Side-chain swaps in a nanobody modelled against a Desulfuromonadia toxin

The nanobody covered a surface of the toxin formed by a glycine-containing loop, neighbouring strands bearing aromatic and charged side chains, and one face of a helix. All structures were computed rather than measured, so every effect on binding described here is a prediction.

Target sequence, possibly one domain of the toxin: MQEFHYFPTPNFAARLSKIEKHDPPGHARILGVIDRLLKNPGDADGWMHGAFQGRLKKYVGRRDYRLIYHWCELCRKEGKKFEDKCGFCQQVQDNSVVFFEIYHKNEANRI

Starting nanobody: EVQLVESGGGVVQPGGSLRLSCVASRIDYSLEFIAWYRQTPGNQRDWLATIFYNGITNYADSVKGRFTVSRDNAKNTVYLQMNSLRPEDTALYYCRDLENEYWGQGTLVTVSS

The two are predicted to dock like this:
């Protein structure tokens, strides 16, 4: 089974580490969703608006958390739409997934 | 207000084919970001395939190579072509608009020997 390469931004990695400390069950659910997206990045729940406009979102659990990510093949077909936001574009293959942010449903106004 | 309408379901023997259609209730509503799901009784909806506005597609492993999602912009219609159907493909099939999170009502596919 082909998996996509995992590329967390520094912000994503920091958020994930925080969640591990403060909500270990939520962290475990997030890891499960990451694994699923690395197998099938097109299994999105929609687009983001605002600061992350046009990047993909995926709900975690009963929508406790939201993951913001993008699929590099899609980004490149869009003319490298997020090249200036990502930082990985020159280093990664099309079969890569970049993870930008995690937030809890109660933090939606921060995003 | 927009509703999605699936059609093309029916009864088919194993190894057969069906083509499902997904249309919007409004002619001016573009179907640019669409996913297909299926659901058996007592279970959550399973993701099958997504088609993006630029034509890129992605498939679940369970249907890869057998199912093809496509879009006809002239007819404002998204299709799911299902080939080599198996009894385990029996389900209620839904399309979903991922831009605004609209769902269709579902169309039933029964694969029986």
């Amino acid at each position: 089974m082909q998996e996509f390469h995992y590329f967390p931004t520094p912000n994503f990695a920091a958020r994930l580490s925080k969640i591990e400390k403060h909500d270990p069950p939520g962290h475990a659910r997030i890891l499960g969703v990451i694994d699923r997206l690395l197998k099938n990045p097109g299994d999105a729940d929609g687009w983001m608006h605002g600061a992350f406009q046009g990047r993909l979102k995926k709900y975690v659990g009963r929508r406790d958390y939201r993951l913001i990510y993008h699929w590099c093949e899609l980004c490149r077909k869009e003319g490298k739409k997020f090249e200036d936001k990502c930082g990985f574009c020159q280093q990664v293959q099309d079969n890569s997934v970049v993870f930008f942010e995690i937030y809890h449903k109660n933090e939606a106004n921060r995003i | 207000e927009v509703q999605l309408v699936e059609s093309g379901g029916g009864v088919v023997q194993p190894g057969g084919s069906l083509r499902l259609s997904c249309v919007a209730s409004r002619i001016d509503y573009s179907l640019e970001f669409i996913a297909w799901y299926r659901q058996t009784p007592g279970n959550q909806r399973d993701w099958l395939a997504t088609i993006f506005y630029n034509g890129i597609t992605n498939y679940a492993d369970s249907v890869k190579g057998r199912f093809t999602v496509s879009r006809d912009n002239a007819k404002n219609t998204v299709y799911l072509q299902m080939n080599s159907l198996r009894p385990e493909d029996t389900a209620l099939y839904y399309c979903r608009d991922l831009e605004n999170e609209y769902w269709g009502q579902g169309t039933l596919v029964t694969v029986s020997s």

Residues were numbered sequentially along each chain, without an antibody numbering scheme. Each variant was made from, and compared with, the best design so far, called the incumbent.

In the starting model, the binder's CDR2 lay against the target's loop at Gly42 and a nonpolar patch formed by Trp47, Leu56, Trp71 and Leu74. CDR1 met the edge of this patch, while CDR3 reached the target's charged Asp45, Lys57 and Arg63.

When R96N/E101F was made in CDR3, the binder was predicted to bind far worse. Its Arg96 had formed a salt bridge with target Asp45, and its Glu101 had paired with target Lys57 and Arg63 and hydrogen-bonded to target Tyr59. The variant could not be placed reliably on the toxin. Loss of complementary charge was a plausible cause, although the swaps could not be judged separately.

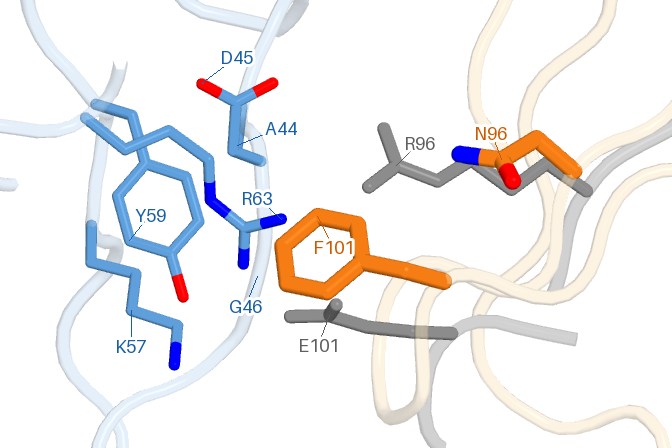
R96N/E101F near target Asp45, Lys57, Tyr59 and Arg63, with old side chains gray, new ones orange and target residues blue. In every panel, a dashed line is a polar contact in that particular model; a bond that most other predictions lack is treated as absent in the text.

The predicted effect of F33W/T50Q on target engagement was a large reduction. In CDR1, Phe33 had rested against target Gly46, Trp47 and Leu56, while Thr50 in CDR2 had hydrogen-bonded to the backbone of target Gly42. No dependable complex emerged. Both replacements were larger, so either might have crowded the interface.

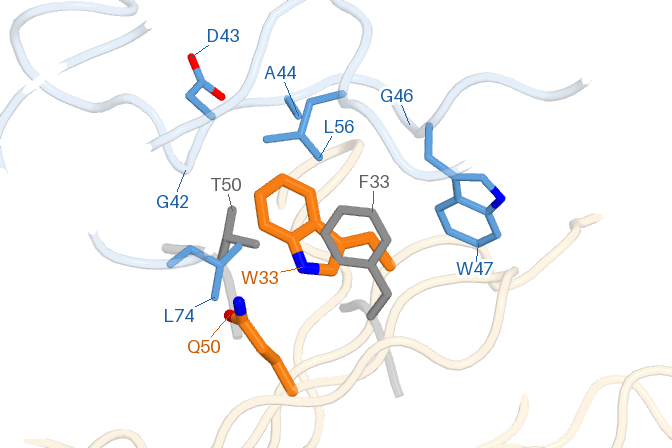
F33W/T50Q near target Gly42, Gly46, Trp47 and Leu56.

Predicted binding after E101V was far weaker. The binding mode became uncertain with this CDR3 swap alone. Valine could neither offset the charge of target Lys57 and Arg63 nor hydrogen-bond to target Tyr59, which suggested that this edge of the site needed a polar, probably acidic, partner.

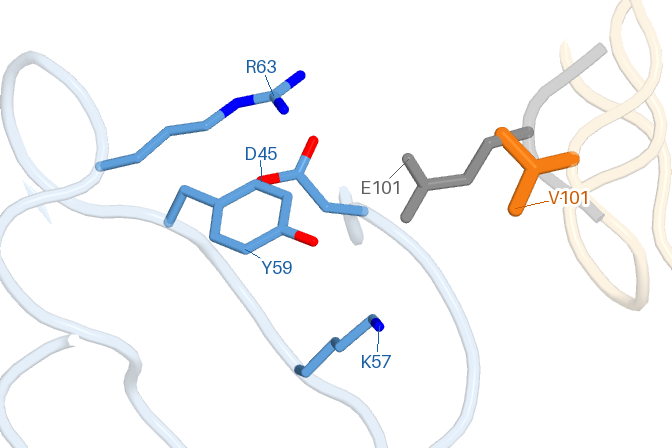
E101V near target Lys57, Tyr59 and Arg63.

With F33Y, the binder was expected to bind far worse. The swap added only a hydroxyl to the CDR1 ring lying against target Gly46, Trp47 and Leu56, yet left no convincing docked arrangement. The position apparently had little spare room, or offered the hydroxyl no partner.

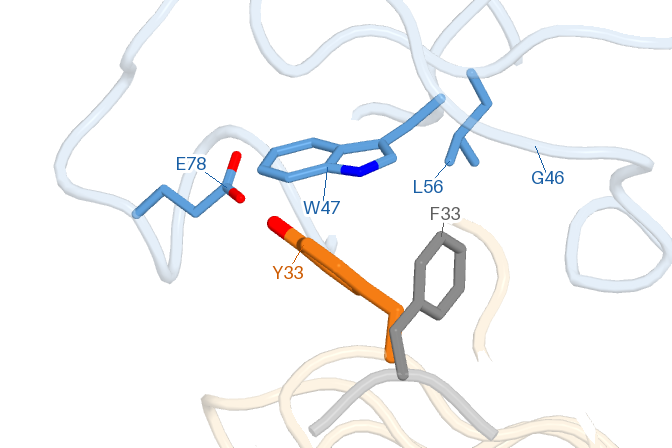
F33Y near target Gly46, Trp47 and Leu56.

Modelled engagement with N54V was greatly improved. Asn54 in CDR2 had only grazed the target helix at Leu74, Lys77 and Glu78, whereas valine packed against Lys77 and Glu78. Binder Asn58 also gained contact with target Asn40. Lysine and glutamate carry their charges on hydrocarbon stems, which probably suited a small nonpolar neighbour. This variant became the incumbent.

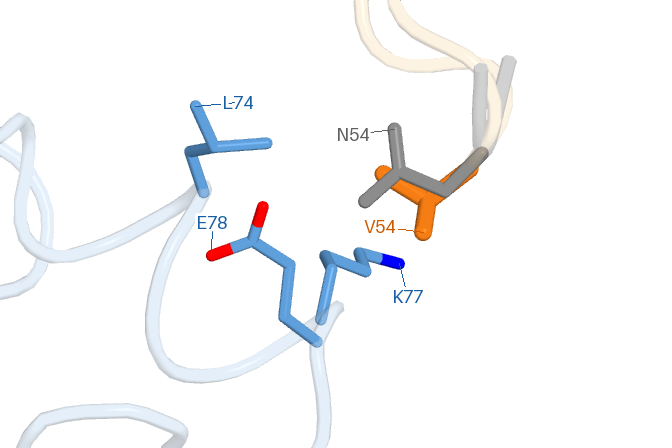
N54V near target Leu74, Lys77 and Glu78.

Binding after F52Y was computed to be much weaker. Phe52 in CDR2 had sat among target Gly42, Trp47, Leu56, Trp71 and Leu74. Tyrosine gained a hydrogen bond to the Gly42 backbone but lost contact with Trp47 and Leu56. Binder Val54 also parted from target Lys77, and binder Asn58 from target Asn40. Accommodating the hydroxyl seemed to cost more packing than the new bond repaid.

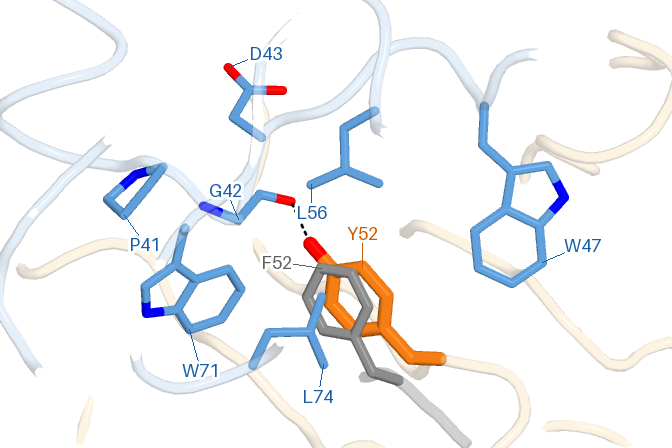
F52Y near target Gly42, Trp47, Leu56, Trp71 and Leu74.

When F52Q was made, the binder was predicted to bind far worse. Glutamine kept only target Trp47 from the original patch and hydrogen-bonded to target Glu78, and the nanobody shifted. New hydrogen bonds joined binder Tyr37 to target Asp43 and the backbone of binder Thr57 to target Lys77, but the bond from binder Thr50 to target Gly42 was lost. The phenyl ring had probably helped hold the binder in register.

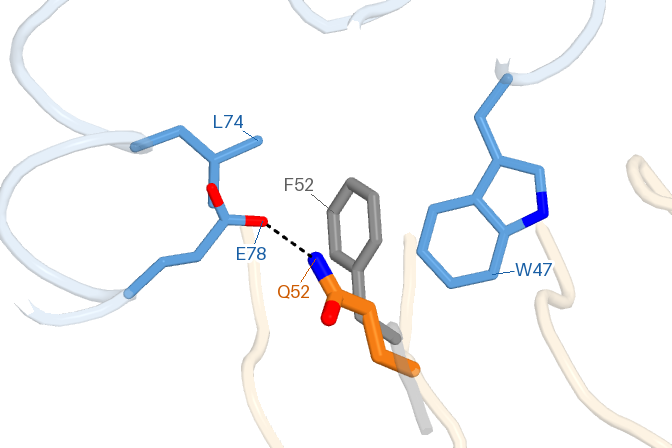
F52Q near target Trp47, Leu74 and Glu78, with the old binder laid onto the new pose.

L98I sharply reduced predicted engagement. Leu98 in CDR3 had packed against target Asp45, and the variant found no well-defined position on the toxin. Because the two side chains are isomers, shape was the likely issue, though the contacts did not reveal how.

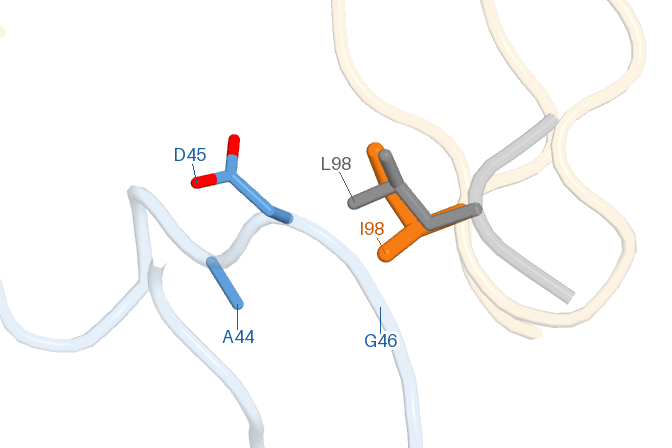
L98I near target Ala44, Asp45 and Gly46.

Expected binding after T57M was weaker. Both threonine and methionine at this CDR2 position made only glancing contact with target Trp71, so the contacts did not explain the decline.

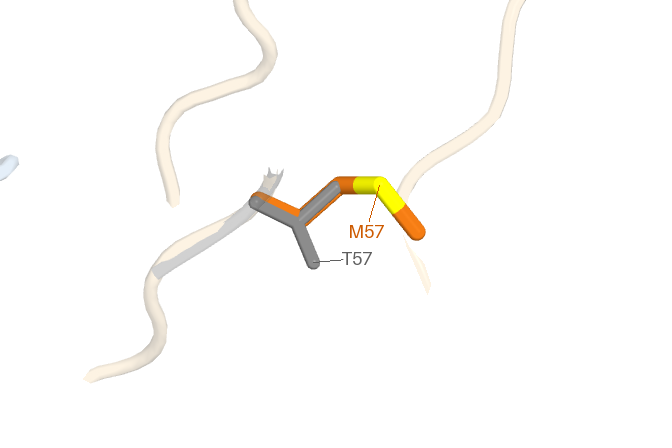
T57M, with no target residue close enough to be drawn.

With F52W, the binder was modelled as binding far worse, and its placement became unreliable. The larger ring probably did not fit the space that Phe52 had occupied among target Trp47, Leu56, Trp71 and Leu74. Together with the tyrosine and glutamine results, this pointed to a need for both nonpolar character and a particular size.

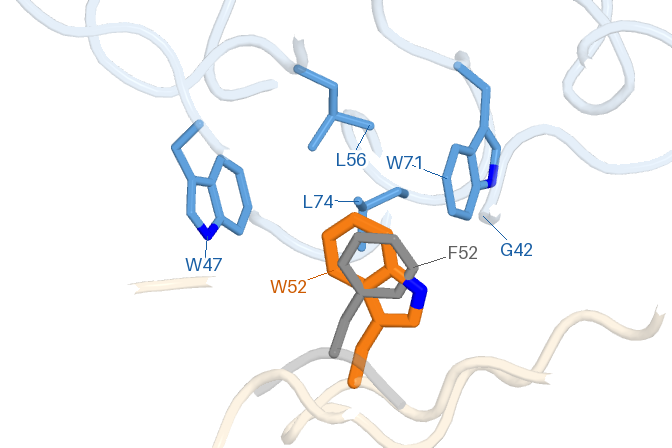
F52W near target Gly42, Trp47, Leu56, Trp71 and Leu74.

The computed effect of L98Y on engagement was a steep reduction. No credible complex was obtained once a bulky ring replaced the leucine beside target Asp45. As with isoleucine, the result suggested a close requirement for leucine's shape at this CDR3 position.

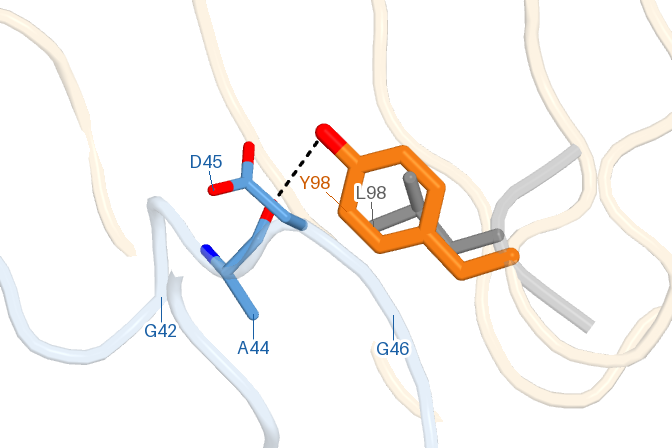
L98Y near target Ala44, Asp45 and Gly46.

Predicted binding after F33A was stronger. Alanine kept contact with target Trp47 but gave up Gly46 and Leu56, and the CDR3 contacts rearranged. Binder Arg96 exchanged its salt bridge with target Asp45 for a hydrogen bond to that residue's backbone, and no longer lay close to the like charge of target Arg63. Binder Leu98 gained contact with target Ala44, and binder Glu99 moved its hydrogen bond from target Trp47 to His49. Removing the ring may have given CDR3 room to settle, consistent with the poor showing of larger residues at position 33. The variant, carrying F33A/N54V, became the incumbent.

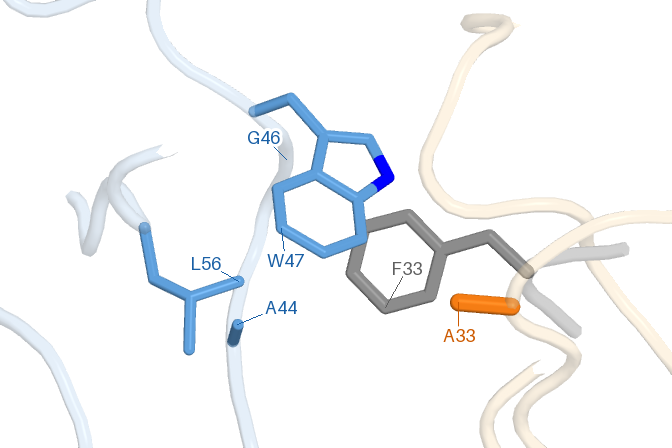
F33A near target Ala44, Gly46, Trp47 and Leu56.

When N58D was made, the binder was predicted to bind about equally well. Like asparagine, aspartate at this CDR2 position lay against target Asn40, Gly42 and Trp71 and hydrogen-bonded to the Gly42 backbone. Target Asn40 gained hydrogen bonds from the new side chain and the backbone of binder Tyr59. The cost of partly burying a charge may have offset these gains, and the swap was not retained at this step.

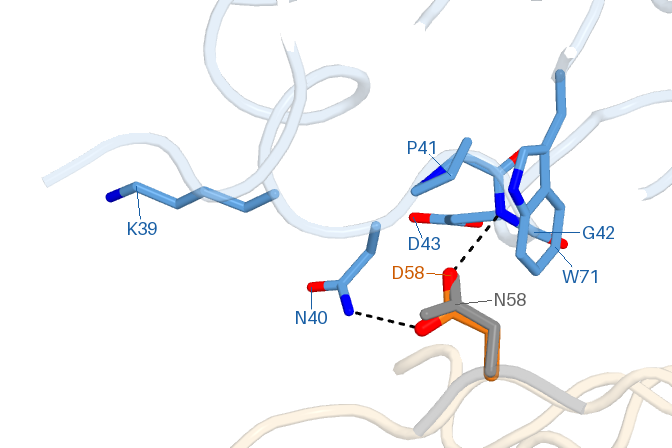
N58D near target Asn40, Gly42 and Trp71.

Modelled engagement with N58Q was reduced. Glutamine preserved the asparagine's contacts and also reached target Pro41, but binder Thr50 stopped packing against target Gly42. The longer side chain may have fitted the loop less comfortably, although the contacts gave no clear explanation.

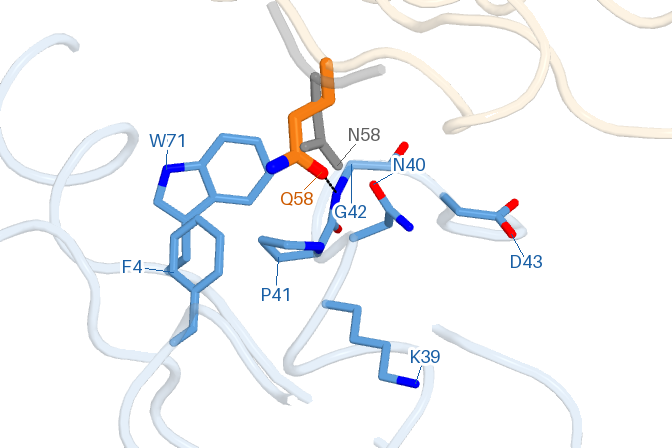
N58Q near target Asn40, Pro41, Gly42 and Trp71.

Binding after Y53K/N58D was computed to be stronger. Tyr53 in CDR2 had touched target Trp47 and Glu78 in the starting model, but had no persistent contact in the incumbent, and lysine made none either. Asp58 and the binder's Tyr59 backbone again hydrogen-bonded to target Asn40, while binder Thr50 lost its packing on target Gly42. Since N58D alone had been roughly neutral, the gain appeared to require Lys53, alone or in combination, for reasons the contacts did not show. Both swaps joined the incumbent.

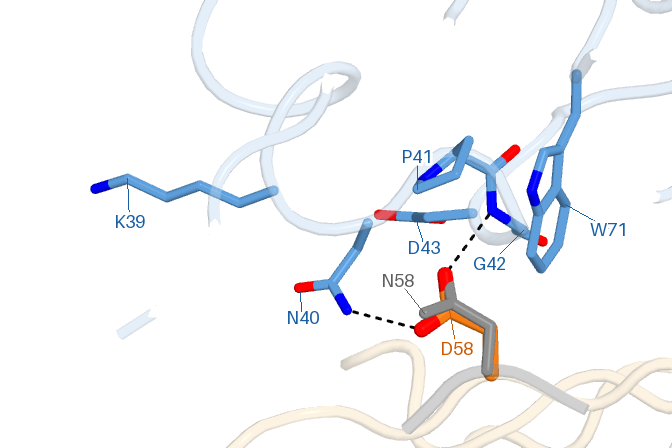
The N58D swap of this variant near target Asn40, Gly42 and Trp71.

With V54N/D58N, the binder was expected to bind far worse. Asn54 touched target Lys77 and made a backbone hydrogen bond to it, but lost valine's packing against Glu78. Target Asn40 lost its hydrogen bonds to binder position 58 and the binder's Tyr59 backbone, although binder Thr50 again packed on target Gly42. The earlier single swaps suggested that losing valine mattered more, but this pair did not separate the effects.

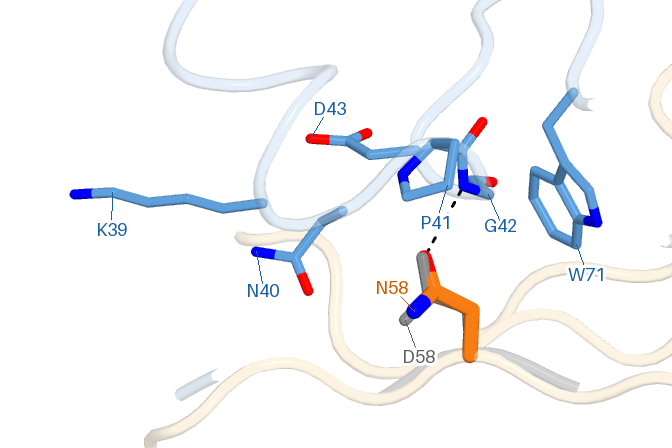
The D58N swap of this variant near target Asn40, Gly42 and Trp71.

The best design overall therefore carried F33A/Y53K/N54V/N58D. It was predicted to bind far better than the starting nanobody, with a confidently modelled interface.

Final nanobody: EVQLVESGGGVVQPGGSLRLSCVASRIDYSLEAIAWYRQTPGNQRDWLATIFKVGITDYADSVKGRFTVSRDNAKNTVYLQMNSLRPEDTALYYCRDLENEYWGQGTLVTVSS

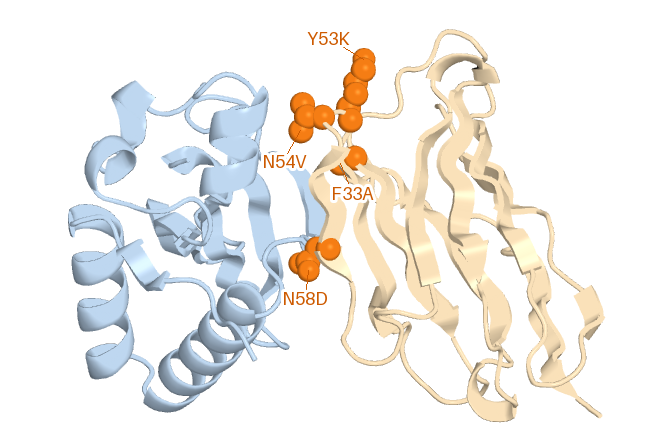
The whole final complex, with the target pale blue, the binder pale orange and side chains that differ from the start as orange spheres.

Taken together, the predictions favored an interface carried largely by CDR2. The target's patch of Trp47, Leu56, Trp71 and Leu74 preferred phenylalanine at binder position 52, and its helix suited compact nonpolar side chains, with binder Val54 and Ile56 lying along it. The target loop from Asn40 to Asp43 was met by the binder's framework Trp47 and by short polar residues, Thr50 and aspartate or asparagine at 58. Lys53 was favored alongside Asp58 despite having no steady contact.

Elsewhere, the models favored a small residue at binder position 33, leucine at 98 against target Gly46 and Trp47, and glutamate at 101, which in the final design hydrogen-bonded to target Tyr59. Binder Arg96 and Glu99 supplied hydrogen bonds to the target's Asp45 backbone and His49, though neither was varied alone. The predictions argued against added bulk at binder positions 33, 52, 57, 58 and 98, a polar group at 52, isoleucine at 98 and a nonpolar residue at 101. Extra hydrogen bonds gave no predicted benefit when they came at the expense of close nonpolar packing.